Engineer: The target is a lysozyme from Enterobacterales, possibly a single domain of it. The site is a loop and the helices around it, and our binder is a nanobody.

Target sequence: VPVYEKAVRNKTLVPLTQQEFDALVSFAYNPGGRLNNVAAFINQSKISDAMTEIKRAITSGGKVMKGLINRRNYEVELYLNGNYR

Starting nanobody: ELQLVESGGGLVQAGGSLTVSCAASGFTLSDYNMGWSRQAPGKERELVAGIFEDGDTFYADTVKGRFTISRDNAKNTLYLQMNSLKPEDTAMYYCARYEVYPDDPKDTYVYWGQGTQVTVSG

Backbone model:
């Protein structure tokens, strides 16, 4: 989706593999306000911190959502390992 | 022809300030994400500051609050104002243009200038 792809490209200043880009685009669809923080970690090669920040985006309306937990786990797996589902 | 030419480097005492410049030609600077990276001897190049097409900025944690990136679109020039300089800031400073939308993200994403040396003594 072009709008989320643009959001990722406008916050990252490092090369991304296709799997890393796809993971961040998926995250950008519903980032819980955390896309800038995640991108800042990636721009500094702090990948473990970036993945931790992704996994924190699990609430909607102040409630933890199991669907978001599953989505974040998928996004981290995709980013790190290229595991497309 | 795309060119990025850095200037303004030099020797400065710890605690001092310095501004480096990057004159861009062959493209419109504000159409791209731009940045400054640095490389100290024996170290890998690290991103220090960036300015995005929309004017938003990024700073590495090690320089946040001390460095300011800016651009002058009329002069097609990128700047890095460096304050409160430390010996650890000693490095070759490189201007970068980022290719944000490549067909293949692994092929080419950064065009580099030749660099300008910043040396912080004391």
């Amino acid at each position: 989706v072009p709008v989320y792809e643009k959001a990722v490209r406008n916050k990252t200043l490092v090369p991304l593999t296709q799997q890393e880009f796809d993971a961040l685009v998926s995250f950008a669809y519903n980032p819980g306000g955390r896309l800038n923080n995640v991108a800042a970690f990636i721009n500094q090669s702090k990948i473990s911190d970036a993945m931790t920040e992704i996994k924190r985006a699990i609430t909607s309306g102040g409630k933890v959502m199991k669907g978001l937990i599953n989505r974040r786990n998928y996004e981290v797996e995709l980013y790190l390992n290229g595991n497309y589902r | 022809e795309l060119q990025l030419v850095e200037s303004g480097g030099g020797l400065v005492q710890a605690g001092g300030s310095l501004t480096v410049s990057c004159a861009a030609s062959g493209f419109t600077l504000s159409d791209y994400n731009m940045g400054w990276s640095r490389q100290a001897p024996g170290k890998e190049r690290e991103l220090v500051a960036g300015i995005f097409e929309d004017g938003d900025t990024f700073y590495a944690d090690t320089v946040k609050g001390r460095f300011t990136i800016s651009r002058d679109n009329a002069k097609n020039t990128l700047y890095l104002q460096m304050n409160s300089l430390k010996p650890e800031d000693t490095a070759m400073y490189y201007c970068a243009r980022y290719e944000v939308y490549p067909d293949d993200p692994k092929d080419t994403y950064v065009y580099w200038g030749q660099g300008t040396q910043v040396t912080v003594s004391g």

Analyst: All structures and outcomes here come from computation, not experiment. Numbering runs sequentially along each chain, without an antibody scheme, and every swap is on the binder.

Engineer: We begin with Phe58Ser/Lys106Tyr/Tyr109His. In CDR2, Phe58 rests against target Leu13, Ala40, Asn43 and Gln44. In CDR3, Lys106 grazes target Leu16 and Tyr109 meets Pro15. Would this variant improve our hit?

Analyst: No, it is a predicted setback, with no reliable bound pose. Serine probably cannot cover the surface that the phenyl ring does.

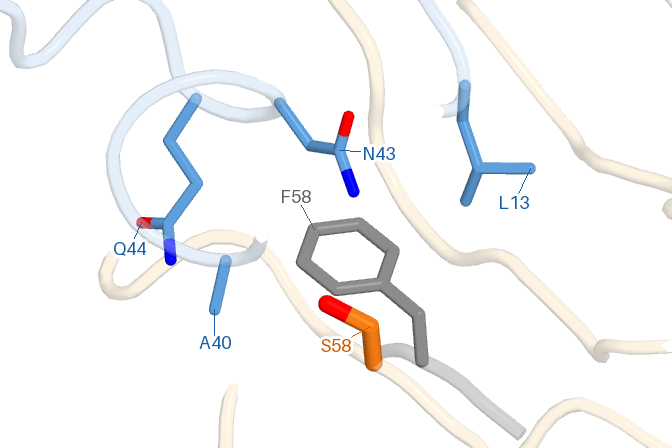
Phe58Ser is shown with the old side chain gray, the new one orange, and target Leu13, Ala40, Asn43 and Gln44 blue. Only one of the repeated predictions is pictured each time, with dashes for its possible hydrogen bonds; the text follows the consensus of the predictions, so the two can differ.

Engineer: From the start again, Asp56Asn/Phe58Leu/Tyr109Phe changes the same two rings, plus CDR2's salt bridge to target Lys11. What happens to complex formation?

Analyst: It is predicted to be disfavoured. The new contacts are uncertain, but asparagine lacks the charge and leucine the flat face, and either could matter.

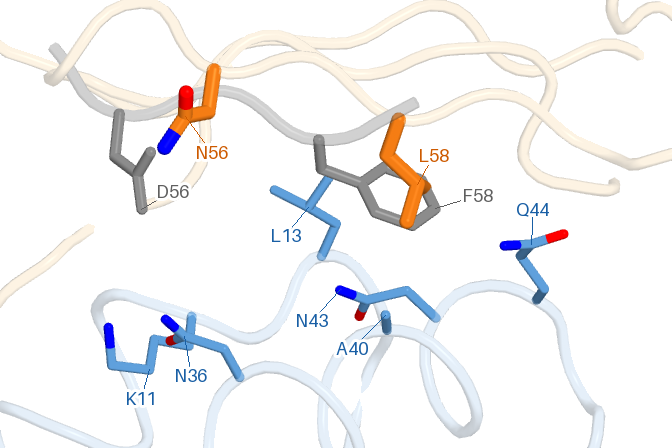
Phe58Leu and Asp56Asn appear beside target Lys11, Leu13, Ala40 and Asn43.

Engineer: In Asp31Asn/Val100Gly/Tyr101Asp, CDR1's Asp31 has no lasting contact, while CDR3's Val100 leans on target Arg9 and Tyr101 brushes it. What is the expected effect?

Analyst: Binding is expected to diminish. No clear pose emerges, though glycine may give up packing and loosen the loop.

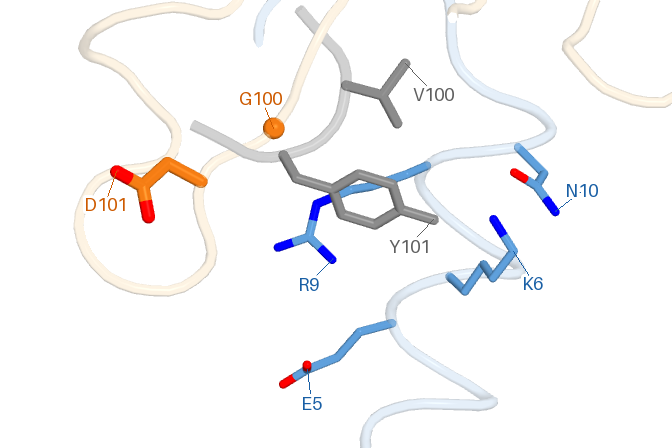
Val100Gly and Tyr101Asp are drawn with target Arg9 and Asn10.

Engineer: Would Leu29Ile/Phe52Leu/Tyr101Asp be an improvement? Leu29 in CDR1 has no steady partner, but Phe52 in CDR2 lies against target Asn10, Lys11 and Leu13.

Analyst: No, it is modelled as a setback, without a dependable pose. Leucine may fit that stretch less well than a ring.

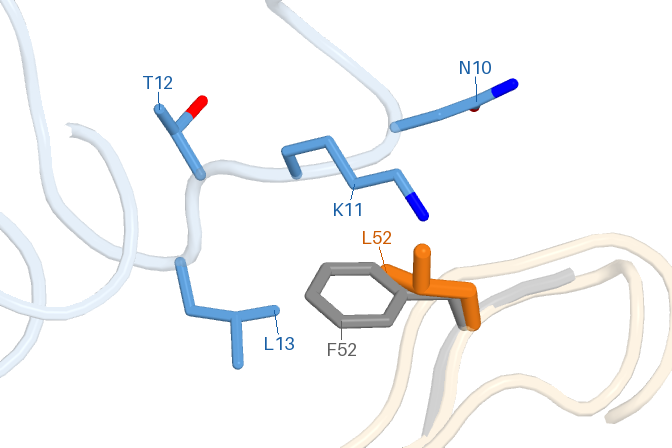
Phe52Leu is laid onto the earlier design's pose, beside target Asn10 through Leu13.

Engineer: Phe52Leu/Tyr101Asp/Tyr109Thr repeats two of those swaps and removes the ring touching target Pro15. Predict the outcome.

Analyst: Complex formation is predicted to be disfavoured, again with uncertain geometry. The shared swaps are both suspects, but these rounds cannot separate them.

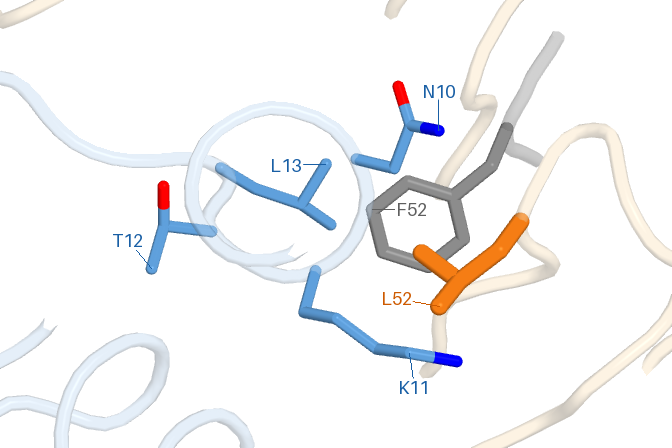
Phe52Leu is shown with target Asn10, Lys11, Thr12 and Leu13.

Engineer: Still on the starting design, what should Val100Arg/Lys106Ser/Thr108Val do to binding? Val100 contacts target Arg9, Lys106 hardly reaches Leu16, and Thr108, also in CDR3, has no stable contact.

Analyst: It is expected to enhance binding, and becomes the best design so far. Arg100 stays against target Arg9, Ser106 forms a backbone-to-backbone hydrogen bond with Leu16, and Val108 meets Val14 and Pro15. Elsewhere, Asp56 gains a hydrogen bond to target Asn36, while Phe58 leaves Leu13. Valine plausibly suits the nonpolar patch, and a small serine may let the backbones approach, though neither swap is isolated.

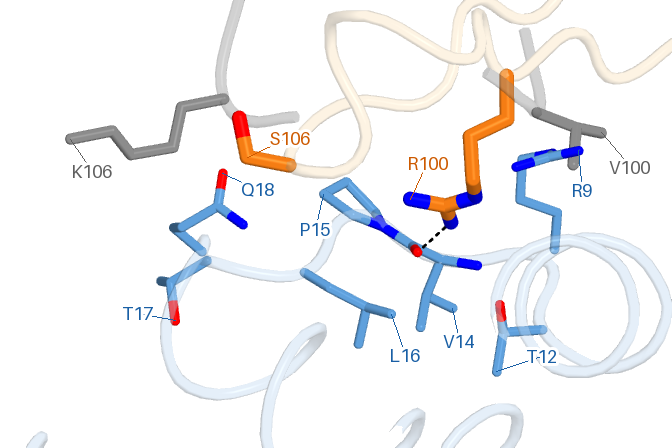
Val100Arg and Lys106Ser appear with target Arg9, Val14, Pro15 and Leu16.

Engineer: Would adding Tyr98Val/Arg100Glu/Ser106Ile improve on that? CDR3's Tyr98 sits against target Leu13, while Arg100 and Ser106 hold the contacts just described.

Analyst: No, the prediction is a large setback, with no trustworthy pose. Valine may leave target Leu13 less covered, and the charge reversal or branched isoleucine could disturb CDR3.

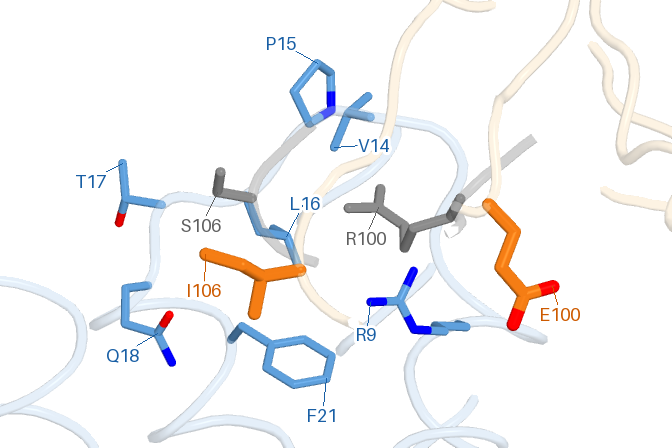
Arg100Glu and Ser106Ile are drawn near target Arg9, Leu16 and Phe21.

Engineer: Asp56Ser/Tyr98Arg/Arg100Gly replaces the aspartate linked to target Lys11 and Asn36, along with those partners of Leu13 and Arg9. How does complex formation fare?

Analyst: It is predicted to be strongly disfavoured, and the contacts cannot be placed. This round and the previous one both remove Tyr98 and Arg100, suggesting that at least one matters.

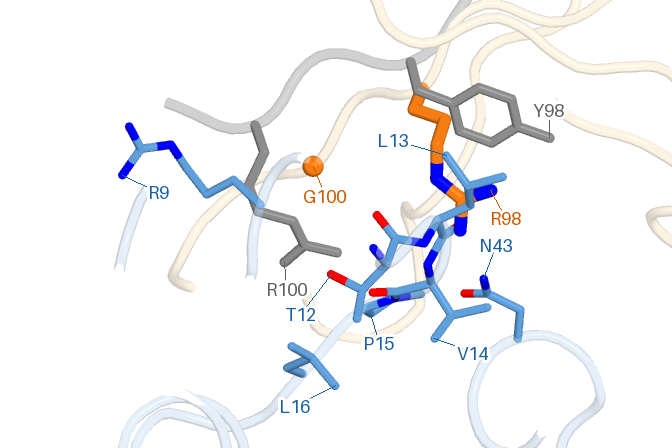
Arg100Gly and Tyr98Arg are overlaid on the earlier design's pose, with target Arg9, Thr12 and Leu13.

Engineer: What is expected of Asp56Glu/Pro105Tyr/Ser106Val? Asp56 pairs with target Lys11, CDR3's Pro105 rests on Phe21, and Ser106 bonds to Leu16.

Analyst: Weaker predicted binding. All three side chains grow, so crowding is possible, but there is no settled pose to confirm it.

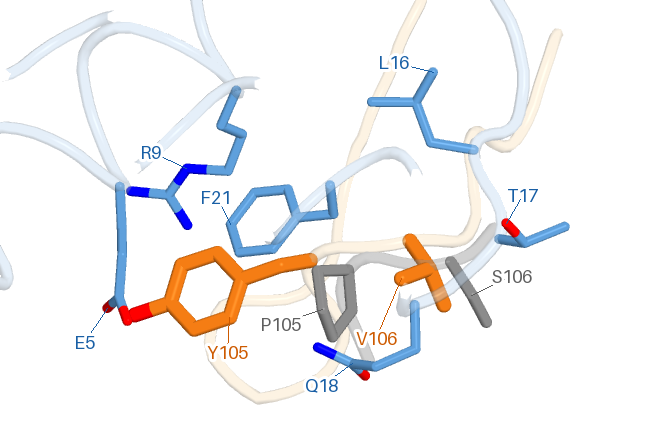
Ser106Val and Pro105Tyr are shown beside target Leu16, Gln18 and Phe21.

Engineer: Take Glu53Tyr/Asp54Gln/Val108Gln. In CDR2, Glu53 skims target Asn10 and Asp54 makes a salt bridge with Lys11, while Val108 covers target Val14 and Pro15. Is this a better hit?

Analyst: No, it is a large computed setback, lacking a credible pose. Losing the charge pair and putting a polar amide on a nonpolar patch are both plausible costs.

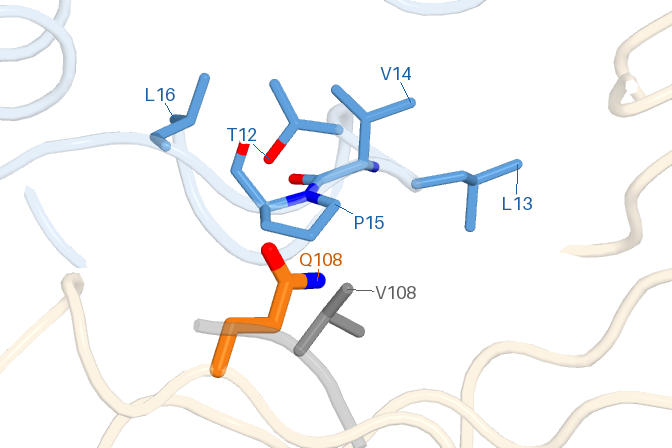
Val108Gln appears with target Leu13, Val14 and Pro15.

Engineer: Predict the outcome of Phe52Tyr/Tyr101Asp/Pro105Ile. Phe52 touches target Asn10, Lys11 and Leu13, Tyr101 now has no steady partner, and Pro105 meets target Phe21.

Analyst: Complex formation is predicted to be strongly favoured, so all three carry forward. Tyr52 lies against target Lys11 and hydrogen-bonds to its backbone and to Asn43. Ile105 contacts target Arg9, Leu16, Gln18 and Phe21, and pairs backbones with Leu16.

Binder Asn33 shifts its hydrogen bond from the backbone of target Arg9 to that of Asn10. Target Leu13 gains Phe58 and Val108 as partners but loses framework Leu47, and Phe58 leaves target Gln44. The new hydroxyl and broader packing probably explain the gain. Asp101 makes no lasting contact, but is evidently tolerable here.

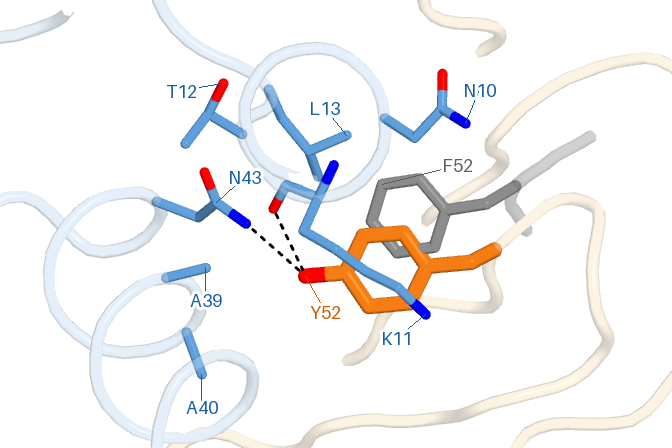
Phe52Tyr is drawn among target Lys11, Leu13 and Asn43.

Engineer: On that design, what should Arg100Asn/Ile105Pro/Ser106Tyr do? Arg100 now hydrogen-bonds to the backbones of target Arg9, Thr12 and Val14, and to Thr12's side chain. Ile105 has the contacts you listed, and Ser106 only brushes target Pro15 and Leu16.

Analyst: Binding is expected to fall sharply. Asn100 holds only target Arg9, Pro105 keeps just Arg9 and Phe21, and Val108 loses Pro15. Tyr106 takes over the backbone bond to target Leu16 and touches Thr17, Gln18 and Phe21, apparently without compensating. Asparagine seems too short to reproduce arginine's network.

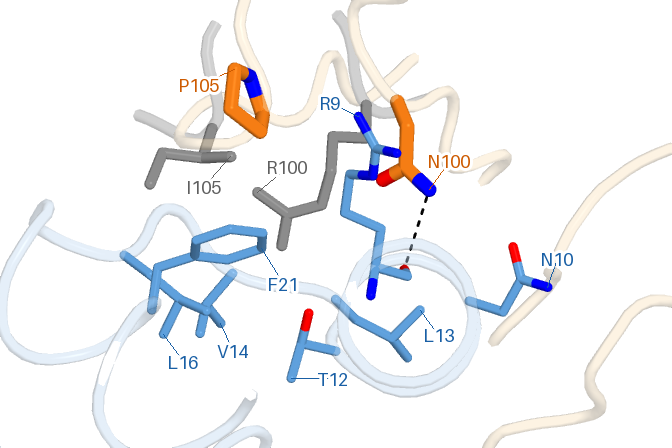
Arg100Asn and Ile105Pro appear with target Arg9, Thr12, Val14 and Phe21.

Engineer: Would Phe58Leu/Ile105Tyr/Ser106Arg beat the best design so far? Phe58 covers target Leu13, Ala40 and Asn43, and positions 105 and 106 start as before.

Analyst: No, it is a predicted setback. Leu58 reaches only target Ala40 and Tyr105 only Phe21, although Arg106 supplies the backbone bond to Leu16. Thinner packing at both spots is the likely cost.

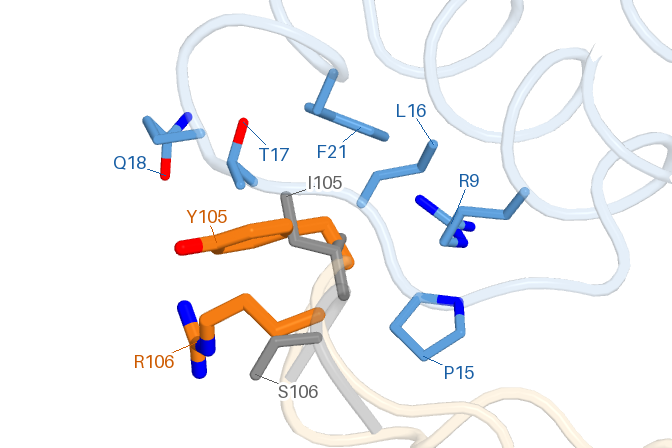
Ile105Tyr and Ser106Arg are shown near target Leu16, Gln18 and Phe21.

Engineer: In Asp56Ile/Glu99Asp/Tyr109Thr, Asp56 has its salt bridge to target Lys11 and hydrogen bond to Asn36. CDR3's Glu99 and Tyr109 have no stable contacts at this stage. What happens to complex formation?

Analyst: It is predicted to be favoured, making this the best design so far. Ile56 merely grazes target Lys11 and Asn36, while Asp99 and Thr109 find no steady partners. The contacts do not explain the gain, though Asp54 still pairs with target Lys11, perhaps making Asp56 dispensable.

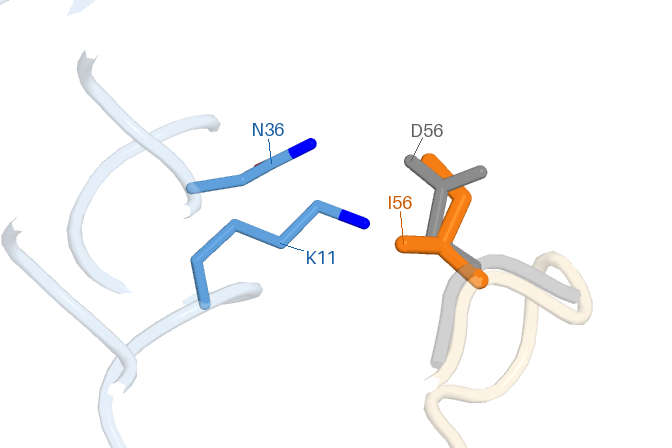
Asp56Ile is drawn with target Lys11 and Asn36.

Engineer: From there, what is expected of Tyr52Leu/Ile105Pro/Val108Ile? Tyr52 bonds to target Lys11 and Asn43, Ile105 engages Leu16, Gln18 and Phe21, and Val108 spans Leu13 through Pro15.

Analyst: Much weaker predicted binding. Pro105 and Ile108 retain those contacts, and Leu52 sits against target Lys11 and Leu13, but tyrosine's hydrogen bonds vanish. That loss probably dominates, despite new links from binder Asp61, Pro102 and Ser106 to target Lys46, Arg9 and Leu16, respectively.

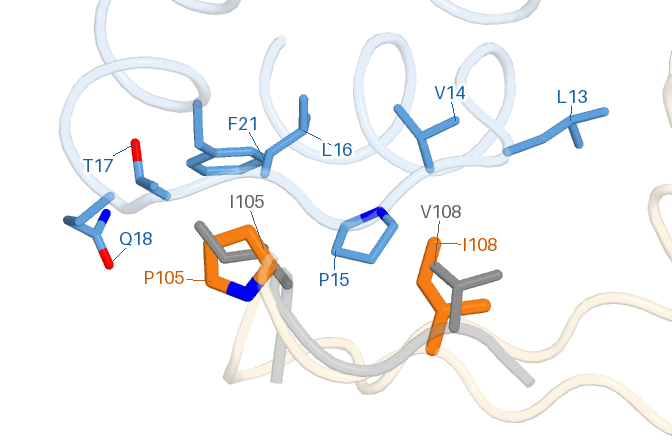
Ile105Pro and Val108Ile appear beside target Leu13, Pro15, Leu16 and Phe21.

Engineer: Would Tyr52Leu/Asp54Tyr/Tyr98Asn improve our hit? Tyr52 bridges target Lys11 and Asn43, Asp54 pairs with Lys11, and Tyr98 rests on Leu13.

Analyst: No, it is modelled as a large setback, with no reliable pose. It probably sacrifices hydrogen bonds, a salt bridge and aromatic packing together.

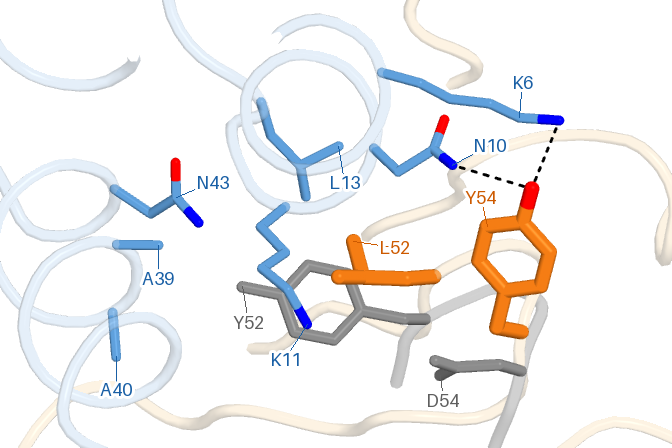
Tyr52Leu and Asp54Tyr are shown with target Lys11, Leu13 and Asn43.

Engineer: Which design is best overall?

Analyst: The one carrying Phe52Tyr/Asp56Ile/Glu99Asp/Val100Arg/Tyr101Asp/Pro105Ile/Lys106Ser/Thr108Val/Tyr109Thr. It is predicted to be far better than the start, with a confidently modelled interface.

Its sequence: ELQLVESGGGLVQAGGSLTVSCAASGFTLSDYNMGWSRQAPGKERELVAGIYEDGITFYADTVKGRFTISRDNAKNTLYLQMNSLKPEDTAMYYCARYDRDPDDISDVTVYWGQGTQVTVSG

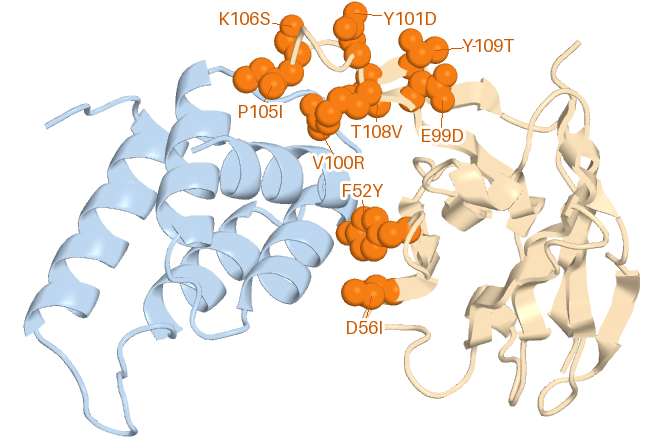
The whole final complex shows the target in pale blue, the binder in pale orange, and side chains that differ from the start as orange spheres.

Engineer: What does this target want from a binder?

Analyst: The swaps come in groups, so individual roles are inferred. The predictions favour surrounding target Leu13 with aromatic rings at binder positions 52, 58 and 98, helped by Asn33 and a nonpolar Val108 that also covers target Val14 and Pro15. They also favour hydrogen bonds to the target's backbone: Tyr52 to Lys11 while also reaching Asn43, a long Arg100 to Arg9, Thr12 and Val14, and Ile105's main chain to Leu16, with its branched side chain against Gln18 and Phe21. Asp54 supplies the negative charge for target Lys11, and position 56 need not stay acidic.

They disfavour combinations that put leucine at 52, strip the rings from 58 or 98, shorten Arg100, neutralise Asp54, make 108 polar, or replace Ile105 with proline or tyrosine.